The target is nitrogen regulatory protein P-II from Nitrososphaerota.

Target sequence (residues cited without a prefix): MKRIDAMIPSIKRHAVVTAIMDTGAPGLTIAETRGRGSGKRPLVTAARASVRYIAEYNRTDLIIIIVDESKVQQVVNAIMNAAHTGKAGDGKIFVSTIEDIYDIATKSKSSI

Starting antibody Fv (heavy chain H: and light chain L:, each numbered sequentially): VH: QVQLQESGPGLVKPSQTLSLTCTVSAYSITSFVQWNWIRQHPGKGLEWIGYINYFEYTKYNPSLKSRVTISRDTSKNQFSLKLSSVTAADTAVYYCARPPSSKEKPSWGQGTTLTVSS VL: DIQMTQSPSSLSASVGDRVTITCRASQNILNLLAWYQQKPGKVPKPLIYSASKLHSGVPSRFSGSGSGTDFTLTISSLQPEDVATYFCHQDYTASQTFGAGTKLELK

Computed backbone of the complex, before any changes:
């Protein structure tokens, strides 16, 4: 089993989720996150004009998909096609190996 | 060794709802796989009906989608097929199946024959 | 929806012949194609997954090839027990499909 982590702009969520589910992936989990790049960020003025600050984070989603090894390339392709603009900030996909799965309901180790 | 066993009524009248159950042994239905229903009409090829997965997401064959419901019962390690408004065209052998993975062969049940008879 | 076109629909061959059966997908499915063997009155038996990988216990005379849209099942030397109907199957999309089958007979 492989774990796929897609970190994408939150505005792309619907398109990416639709593309993943069309692959027949078993399911997904979404965490709303805030990301920070190394690039220059604008200075903003608060509603009480005596305070100025830099917005610390951009809205990104972390989408987690667990799939069989045979489906990894297909799911990665689906995510890339749905999220790609060619501009900076399109996101990244990370693929890792799942060593063990434990089922909380049965209190047992699941087959991978 | 995983085993799948279909059970159901064998005979159903037209316009009724077919209800089939697949009992899974030696393997948890909460695993990260798709639990499939497939049928085969007499003397013909295989038709995929749909699946349910670990998250209870379902996908159905578009030609059957309006009449199909697939559900699961985790406490009994079972998943079920309901097909509404059956006609003679629904007469077939019905199989439940687990797909292959990198570590496991696909497993099919023995099949159960459903006859729709007026 | 992905259409799977098998050919031929039926064929006859002699013991020892090399047999090829083809399957064409209506769009690119990478290597997400499986082959099944079904004898009369029996449940379909898996032969090949991921286009070319043999399931354990399947005789080495069976092989699969292809990727994208065009796939082939080959039996290098036909045996009497290979008389069956052969199906291809794709699970590239969530809406899975089977080919119509190829009936293989002796003679």
């Amino acid at each position: 089993m492989k774990r796929i982590d897609a970190m994408i702009p939150s505005i792309k969520r619907h398109a990416v989720v639709t593309a993943i589910m069309d692959t027949g992936a078993p399911g997904l989990t979404i965490a709303e996150t805030r990301g920070r790049g190394s690039g220059k960020r604008p200075l903003v003025t608060a509603a009480r004009a005596s305070v100025r600050y830099i917005a610390e984070y951009n809205r990104t989603d972390l989408i987690i998909i667990i799939v069989d090894e045979s489906k990894v390339q297909q799911v990665v392709n689906a995510i890339m096609n749905a999220a790609h603009t060619g501009k900076a900030g399109d996101g990244k996909i990370f693929v890792s190996t799942i060593e063990d799965i434990y089922d909380i309901a049965t209190k047992s180790k699941s087959s991978i | 060794q995983v085993q799948l066993q279909e059970s159901g009524p064998g005979l159903v009248k037209p316009s009724q709802t077919l209800s089939l159950t697949c009992t899974v042994s030696a393997y948890s239905i909460t695993s990260f796989v798709q639990w499939n229903w497939i049928r085969q009409h007499p003397g013909k090829g295989l038709e995929w009906i749909g699946y349910i997965n670990y998250f209870e997401y379902t996908k159905y064959n578009p030609s059957l989608k309006s009449r199909v419901t697939i559900s699961r019962d985790t406490s009994k390690n079972q998943f079920s097929l309901k097909l509404s408004s059956v006609t003679a065209a629904d007469t077939a052998v019905y199989y439940c199946a687990r797909p292959p993975s990198s570590k496991e062969k696909p497993s099919w049940g023995q099949g159960t024959t459903l006859t729709v008879s007026s | 929806d992905i259409q799977m076109t098998q050919s031929p629909s039926s064929l006859s061959a002699s013991v020892g012949d090399r047999v090829t059966i083809t399957c064409r997908a209506s769009q690119n499915i990478l290597n997400l194609l499986a082959w099944y063997q079904q004898k009369p009155g029996k449940v379909p038996k898996p032969l090949i997954y991921s286009a070319s990988k043999l399931h354990s216990g399947v005789p080495s005379r069976f092989s699969g090839s292809g990727s994208g849209t065009d796939f082939t099942l080959t039996i290098s030397s036909l045996q009497p027990e290979d008389v069956a109907t052969y199906f291809c199957h794709q699970d590239y999309t969530a809406s899975q499909t089977f080919g119509a089958g190829t009936k293989l007979e002796l003679k």

All structures and binding effects described here are computed predictions, not measurements.

## Variant 1

H:S101P/L:L32Y sharply decreases predicted affinity relative to the starting design, which remains the template. In that design, H:S101 in CDR-H3 only grazes D68, while L:L32 in CDR-L1 packs against the helical residues K71 and Q74. The variant cannot be placed reliably on the target. Proline may constrain its loop, or tyrosine may fit poorly against the helix, but the effects cannot be separated.

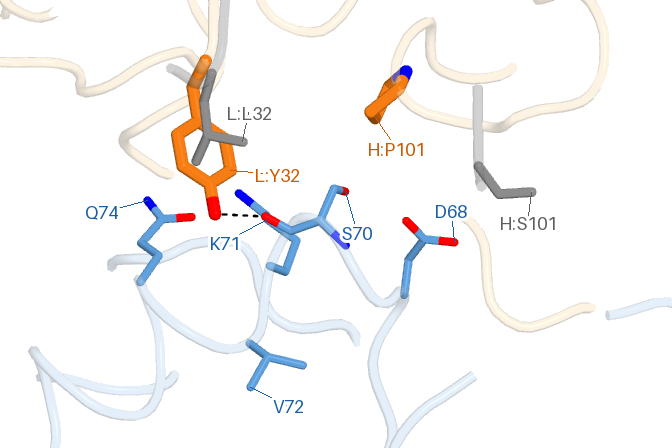
L:L32Y and H:S101P near D68, S70, K71, V72 and Q74, with old side chains gray, new ones orange and target residues blue. In every panel, a dashed line is a polar contact in that particular model; the text counts only contacts that most of the models share.

## Variant 2

With H:E104D/L:Y92F, predicted affinity is essentially unchanged, and the template is retained. The shorter H:D104 gives up a marginal contact with S111, while neighboring H:K103 gains packing on I112. In CDR-L3, L:F92 keeps the tyrosine's packing and backbone hydrogen bond with Q74, suggesting that the hydroxyl is dispensable.

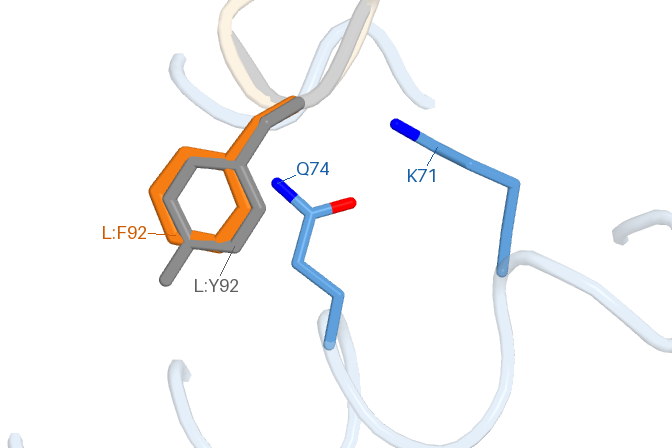
L:Y92F beside K71 and Q74.

## Variant 3

H:S101M/L:L30M is computed to be favorable and becomes the template. H:M101 packs on M1, where serine offered only a glancing contact with D68. In CDR-L1, L:M30 extends the leucine's packing on Q74 to include Q73. Long, flexible, nonpolar side chains plausibly reach more surface at both sites, although neither swap is tested alone.

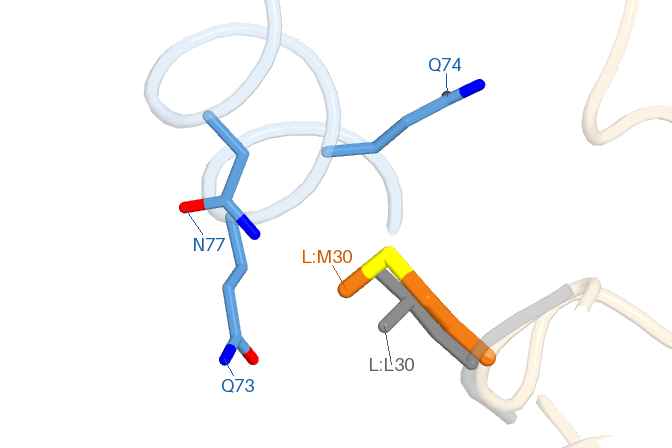
L:L30M with Q73, Q74 and N77.

## Variant 4

The modelled interface deteriorates severely with H:Y57Q/H:M101H/L:A94N, and the swaps are discarded. In the template, H:Y57 in CDR-H2 packs on M21, H:M101 packs on M1, and L:A94 in CDR-L3 forms a backbone-to-backbone hydrogen bond with D22. No dependable binding geometry emerges for the variant. Placing more polar groups against the methionines is a possible cause, as is crowding near D22.

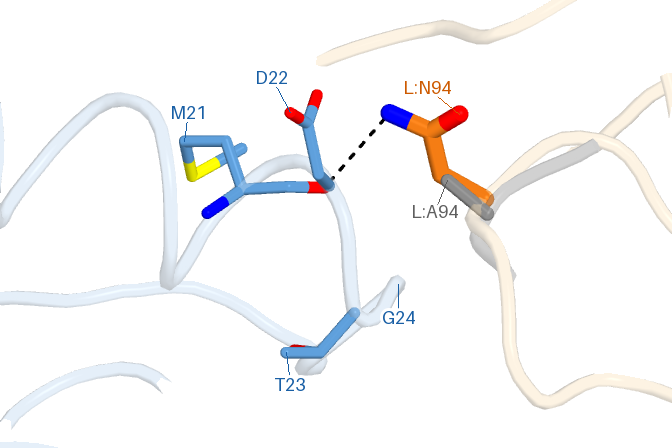
L:A94N next to M21, D22, T23 and G24.

## Variant 5

For H:F32Y/H:E104R, the predicted effect is neutral, so the template stands. In CDR-H1, H:Y32 preserves the phenylalanine's packing on the strand residue I66 and also reaches M1. H:R104, like the glutamate, only brushes S111 and I112. Tolerance of a charge reversal suggests that this position is peripheral.

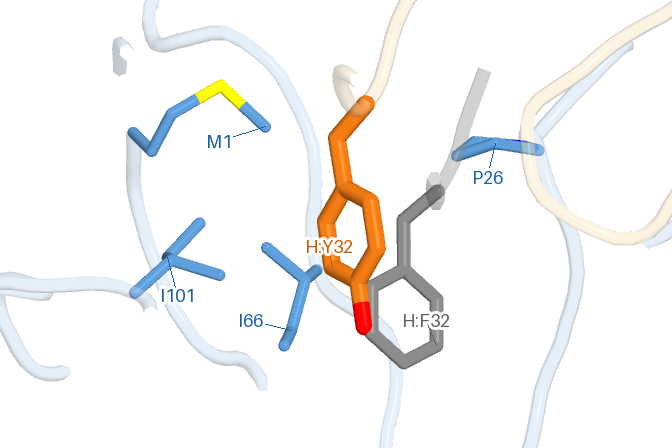
H:F32Y among M1, P26, I66 and I101.

## Variant 6

Predicted affinity increases with H:F32Y/H:Q34N/H:Y57M, the new template. H:Y32 retains I66, adds packing on the loop residues P26 and G27, and hydrogen-bonds to the G27 backbone. Also in CDR-H1, H:N34 keeps the glutamine's hydrogen bond to the G24 backbone and adds packing on P26. H:M57 takes over the contact with M21.

H:F32Y brought no net gain in variant 5, so its surroundings may matter. The shorter amide at H:34 could let the target loop settle closer, but no swap can be credited individually.

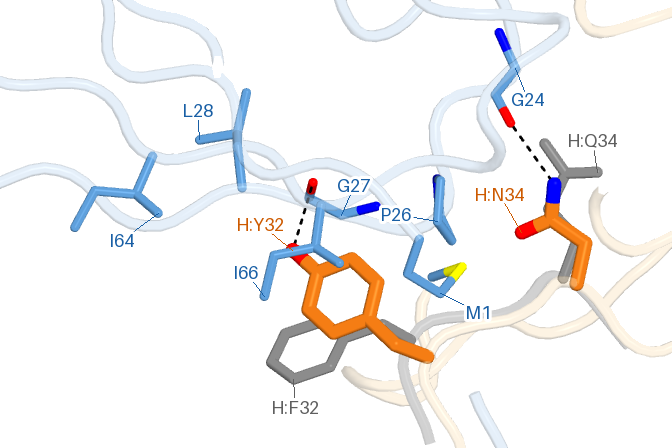
H:F32Y and H:Q34N with M1, G24, P26, G27, L28, I64 and I66.

## Variant 7

H:Y32F/H:F55L/L:A94G is computed to be unfavorable and is not carried forward. H:F32 packs on I66 and I101 but loses the tyrosine's packing on P26 and G27 and its hydrogen bond. In CDR-H2, H:L55 only skims G27 and L28, which phenylalanine covered, and L:G94 loses the backbone bond to D22. Each swap trims a side chain, and new packing by H:Y54 on P26 and G27 apparently fails to compensate.

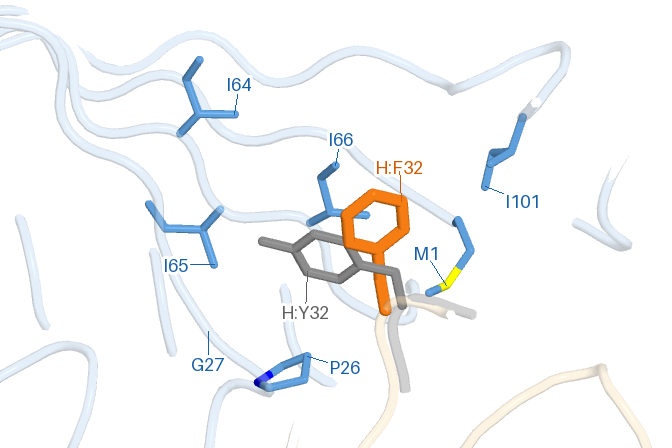
H:Y32F with M1, P26, G27, I64, I65, I66 and I101.

## Variant 8

Predicted affinity is much lower for H:Y54W/L:L32D, leaving the template in place. H:Y54 in CDR-H2 had only slight contact with P26, whereas L:L32 packed on K71 and Q74. The variant's position on the target is too uncertain to assign contacts. Aspartate might be expected to pair with K71, but it removes the leucine's nonpolar surface; the bulkier tryptophan could also contribute.

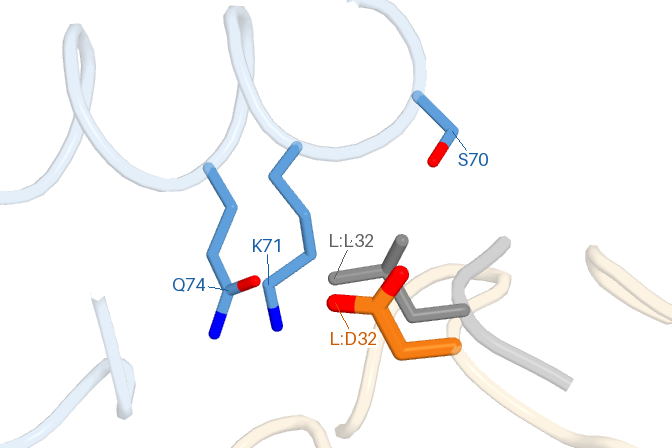
L:L32D facing S70, K71 and Q74.

## Variant 9

H:V33L/H:N34S/L:L32S has a strongly negative predicted effect and is set aside. The template's H:V33 lies at the edge of P26, H:N34 engages G24 and P26, and L:L32 rests on K71 and Q74. Again, no reliable complex is obtained. The serines may be too short to maintain the contacts they inherit, which would weaken the hold of both chains at once.

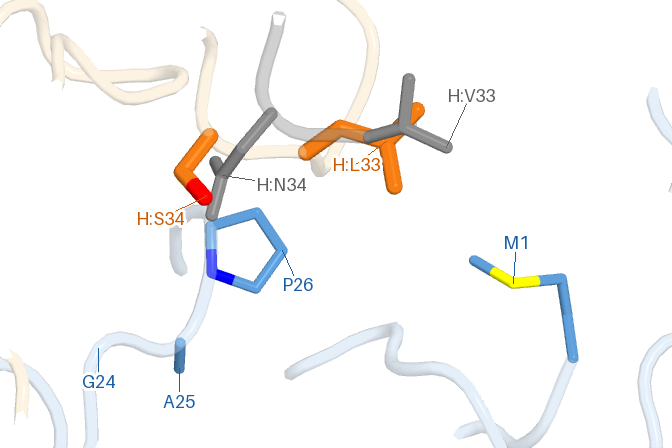
H:N34S and H:V33L near M1, G24, A25 and P26.

## Variant 10

With H:N34V/H:Y51R, the modelled interface deteriorates, and the template is kept. H:V34 still packs on P26, but its side chain cannot hydrogen-bond to the G24 backbone. In CDR-H2, H:R51 packs on G24, which tyrosine only approached, and H:S28 gains a hydrogen bond to D103. The decline despite these additions is consistent with a need for the amide at H:34, although the arginine may also carry a cost.

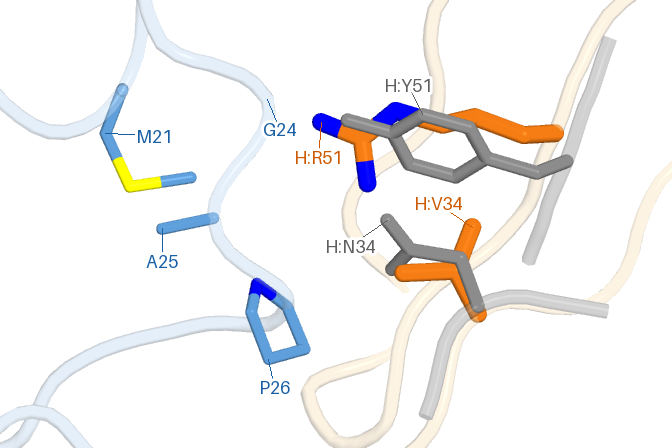
H:N34V and H:Y51R with M21, G24, A25 and P26.

## Variant 11

H:Y51W/L:L32Y decreases predicted affinity substantially and is dropped. H:Y51 made marginal contact with G24 and A25, and L:L32 packed on K71 and Q74. With both enlarged, no well-defined binding mode is found. The result resembles variant 1, casting suspicion on the shared L:L32Y without isolating it.

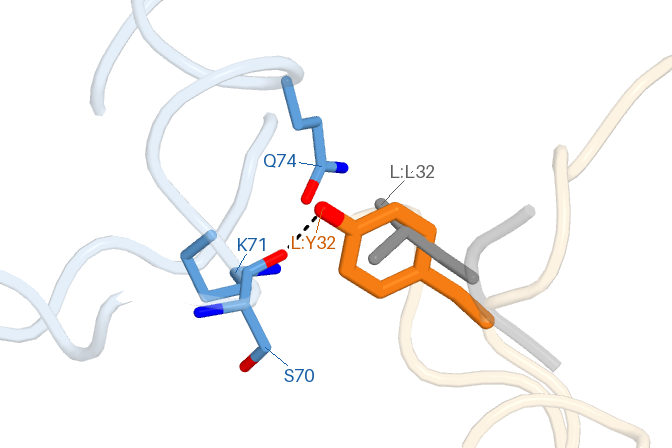
L:L32Y beside S70, K71 and Q74.

## Variant 12

The modelled interface improves with H:T30Y/H:Y32W, which becomes the template. H:W32 retains packing on P26, G27 and I66 and extends it to L28 and I112. A hydrogen bond to the I66 backbone replaces the one to G27, and its own backbone bonds with that of I112.

In the same loop, H:Y30 loses the threonine's hydrogen bond to D103 and finds no stable partner, while H:N53 loses its bond to the P26 backbone. The broad indole ring, with its hydrogen-bond donor, is therefore the likelier source of the gain, though it is not tested separately.

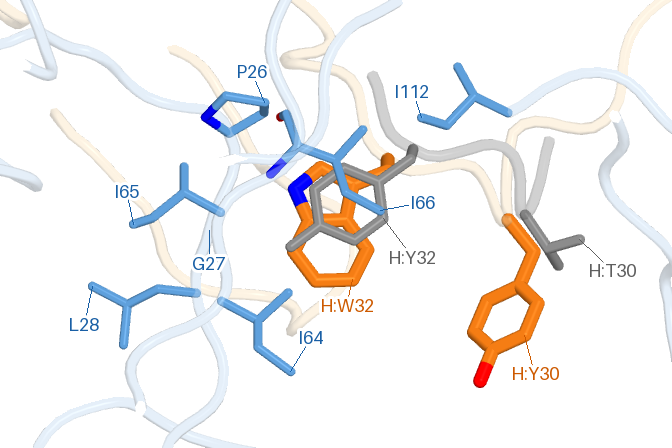
H:Y32W and H:T30Y with P26, G27, L28, I64, I65, I66 and I112.

## Variant 13

Predicted affinity is lower for H:F55D/H:M57F/H:M101R, so the template is unchanged. H:D55 abandons the packing on G27 and L28, a nonpolar patch probably ill suited to a carboxylate. H:F57 still contacts M21. H:M101, which packs on I112 in this template, gives way to an arginine that packs on M1 and hydrogen-bonds to the S111 backbone.

H:N53 regains its bond to P26, but H:W32 loses its L28 packing and its hydrogen bonds to I66 and I112. Part of the cost may thus be indirect.

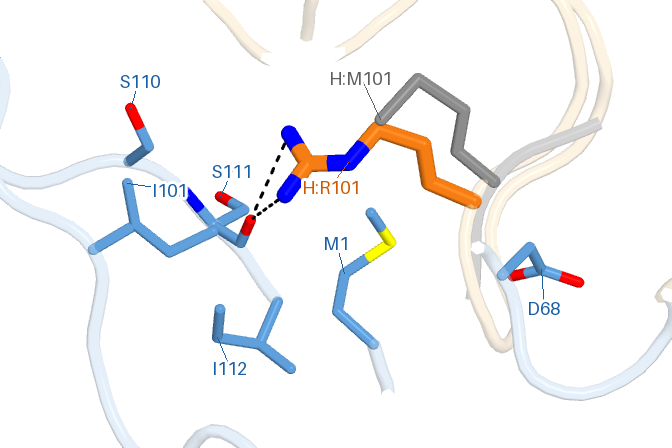
H:M101R with M1, D68, I101, S110, S111 and I112.

## Variant 14

The predicted effect of H:S31A/H:V33P is negative, and neither swap is kept. Both positions touch the target only lightly: H:31 shifts from I112 to D103, and H:33 stays near P26 while leaving I112. However, they flank H:W32, which loses packing on G27 and L28 and its backbone bond with I112, even as H:N53 recovers its bond to P26. These neighbors may serve mainly to position the tryptophan.

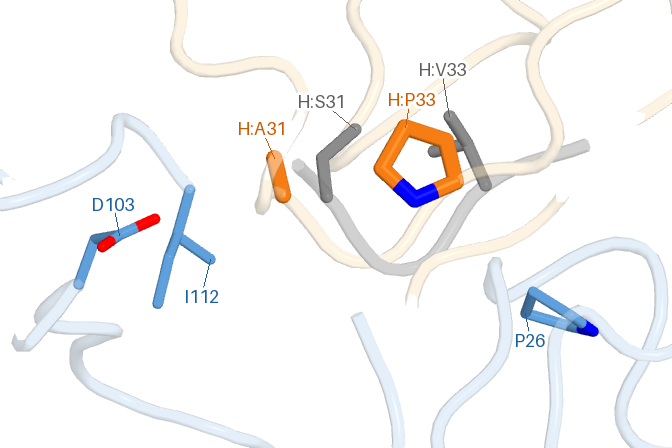
H:V33P and H:S31A near P26, D103 and I112.

## Variant 15

L:L32Y/L:Y92I is computed to be highly unfavorable, and the template stays. Local contacts do not explain this: L:Y32 keeps the packing on K71 and Q74 and adds a hydrogen bond to the S70 backbone, while L:I92 preserves the interactions with Q74.

Elsewhere, H:W32 disengages from I112 and L:M30 from Q74, although H:Y51 gains packing on G24 and H:N53 bonds to P26. The larger residue at L:32 may shift the whole Fv on the target.

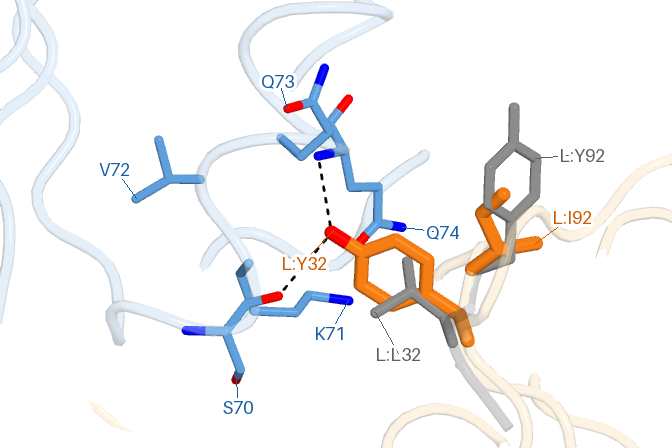
L:L32Y and L:Y92I along S70, K71, V72, Q73 and Q74.

## Variant 16

Predicted affinity decreases sharply with H:S102G/L:L32Y/L:Y92F, which is not adopted. In CDR-H3, H:G102 keeps the backbone hydrogen bond to D68 but loses the serine's bond to the M1 backbone. L:Y32 packs on S70, K71 and Q74 and bonds to the S70 backbone, and L:F92 retains the Q74 contacts.

H:N53 again bonds to P26, while H:W32 loses I112 and its hydrogen bond to I66. As L:Y92F was tolerated in variant 2, the other swaps are the stronger suspects.

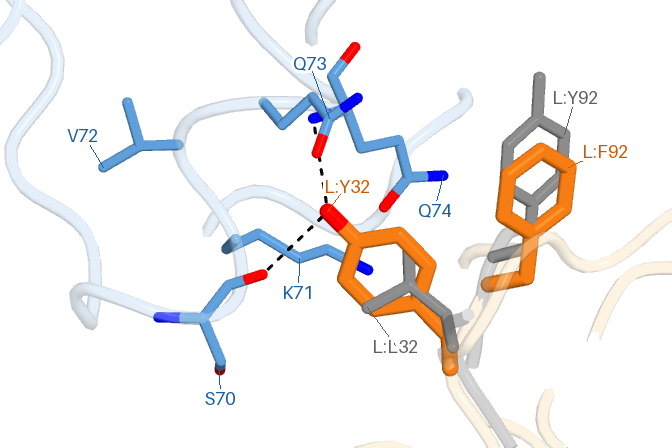
L:L32Y and L:Y92F with S70, K71, V72, Q73 and Q74.

## Overall best design

Variant 12 is the best design, carrying H:T30Y/H:F32W/H:Q34N/H:Y57M/H:S101M/L:L30M. Its predicted affinity is much higher than that of the starting design, and its interface is modelled with moderate confidence.

Final sequence: VH: QVQLQESGPGLVKPSQTLSLTCTVSAYSIYSWVNWNWIRQHPGKGLEWIGYINYFEMTKYNPSLKSRVTISRDTSKNQFSLKLSSVTAADTAVYYCARPPMSKEKPSWGQGTTLTVSS VL: DIQMTQSPSSLSASVGDRVTITCRASQNIMNLLAWYQQKPGKVPKPLIYSASKLHSGVPSRFSGSGSGTDFTLTISSLQPEDVATYFCHQDYTASQTFGAGTKLELK

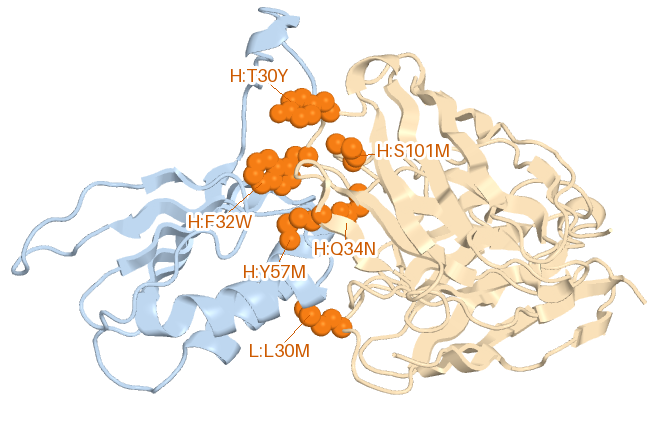
The whole final complex, with the target pale blue, the binder pale orange and side chains that differ from the start as orange spheres.

## What the target favors

The predictions favor a large aromatic residue with a hydrogen-bond donor at H:32, where tryptophan spans P26, G27, L28, I66 and I112. Around it, they favor a short amide at H:34 for the G24 backbone, phenylalanine at H:55 over G27 and L28, and flexible nonpolar side chains at H:57 and H:101 against M21 and I112. H:S102 hydrogen-bonds with M1 and D68, and H:K59 forms a salt bridge with D22.

On the light chain, the preferred residues are methionine at L:30 and leucine at L:32, packing along the helix that bears K71, Q73 and Q74. L:D91, L:Y92 and L:A94 supply backbone hydrogen bonds to K71, Q74 and D22, respectively.

The predictions argue most consistently against replacing L:L32: every variant with tyrosine, aspartate or serine there fares far worse, though always alongside other swaps. They also discourage polar or charged residues at the nonpolar contacts, smaller side chains at H:55, loss of the H:34 amide, and changes that unseat H:W32.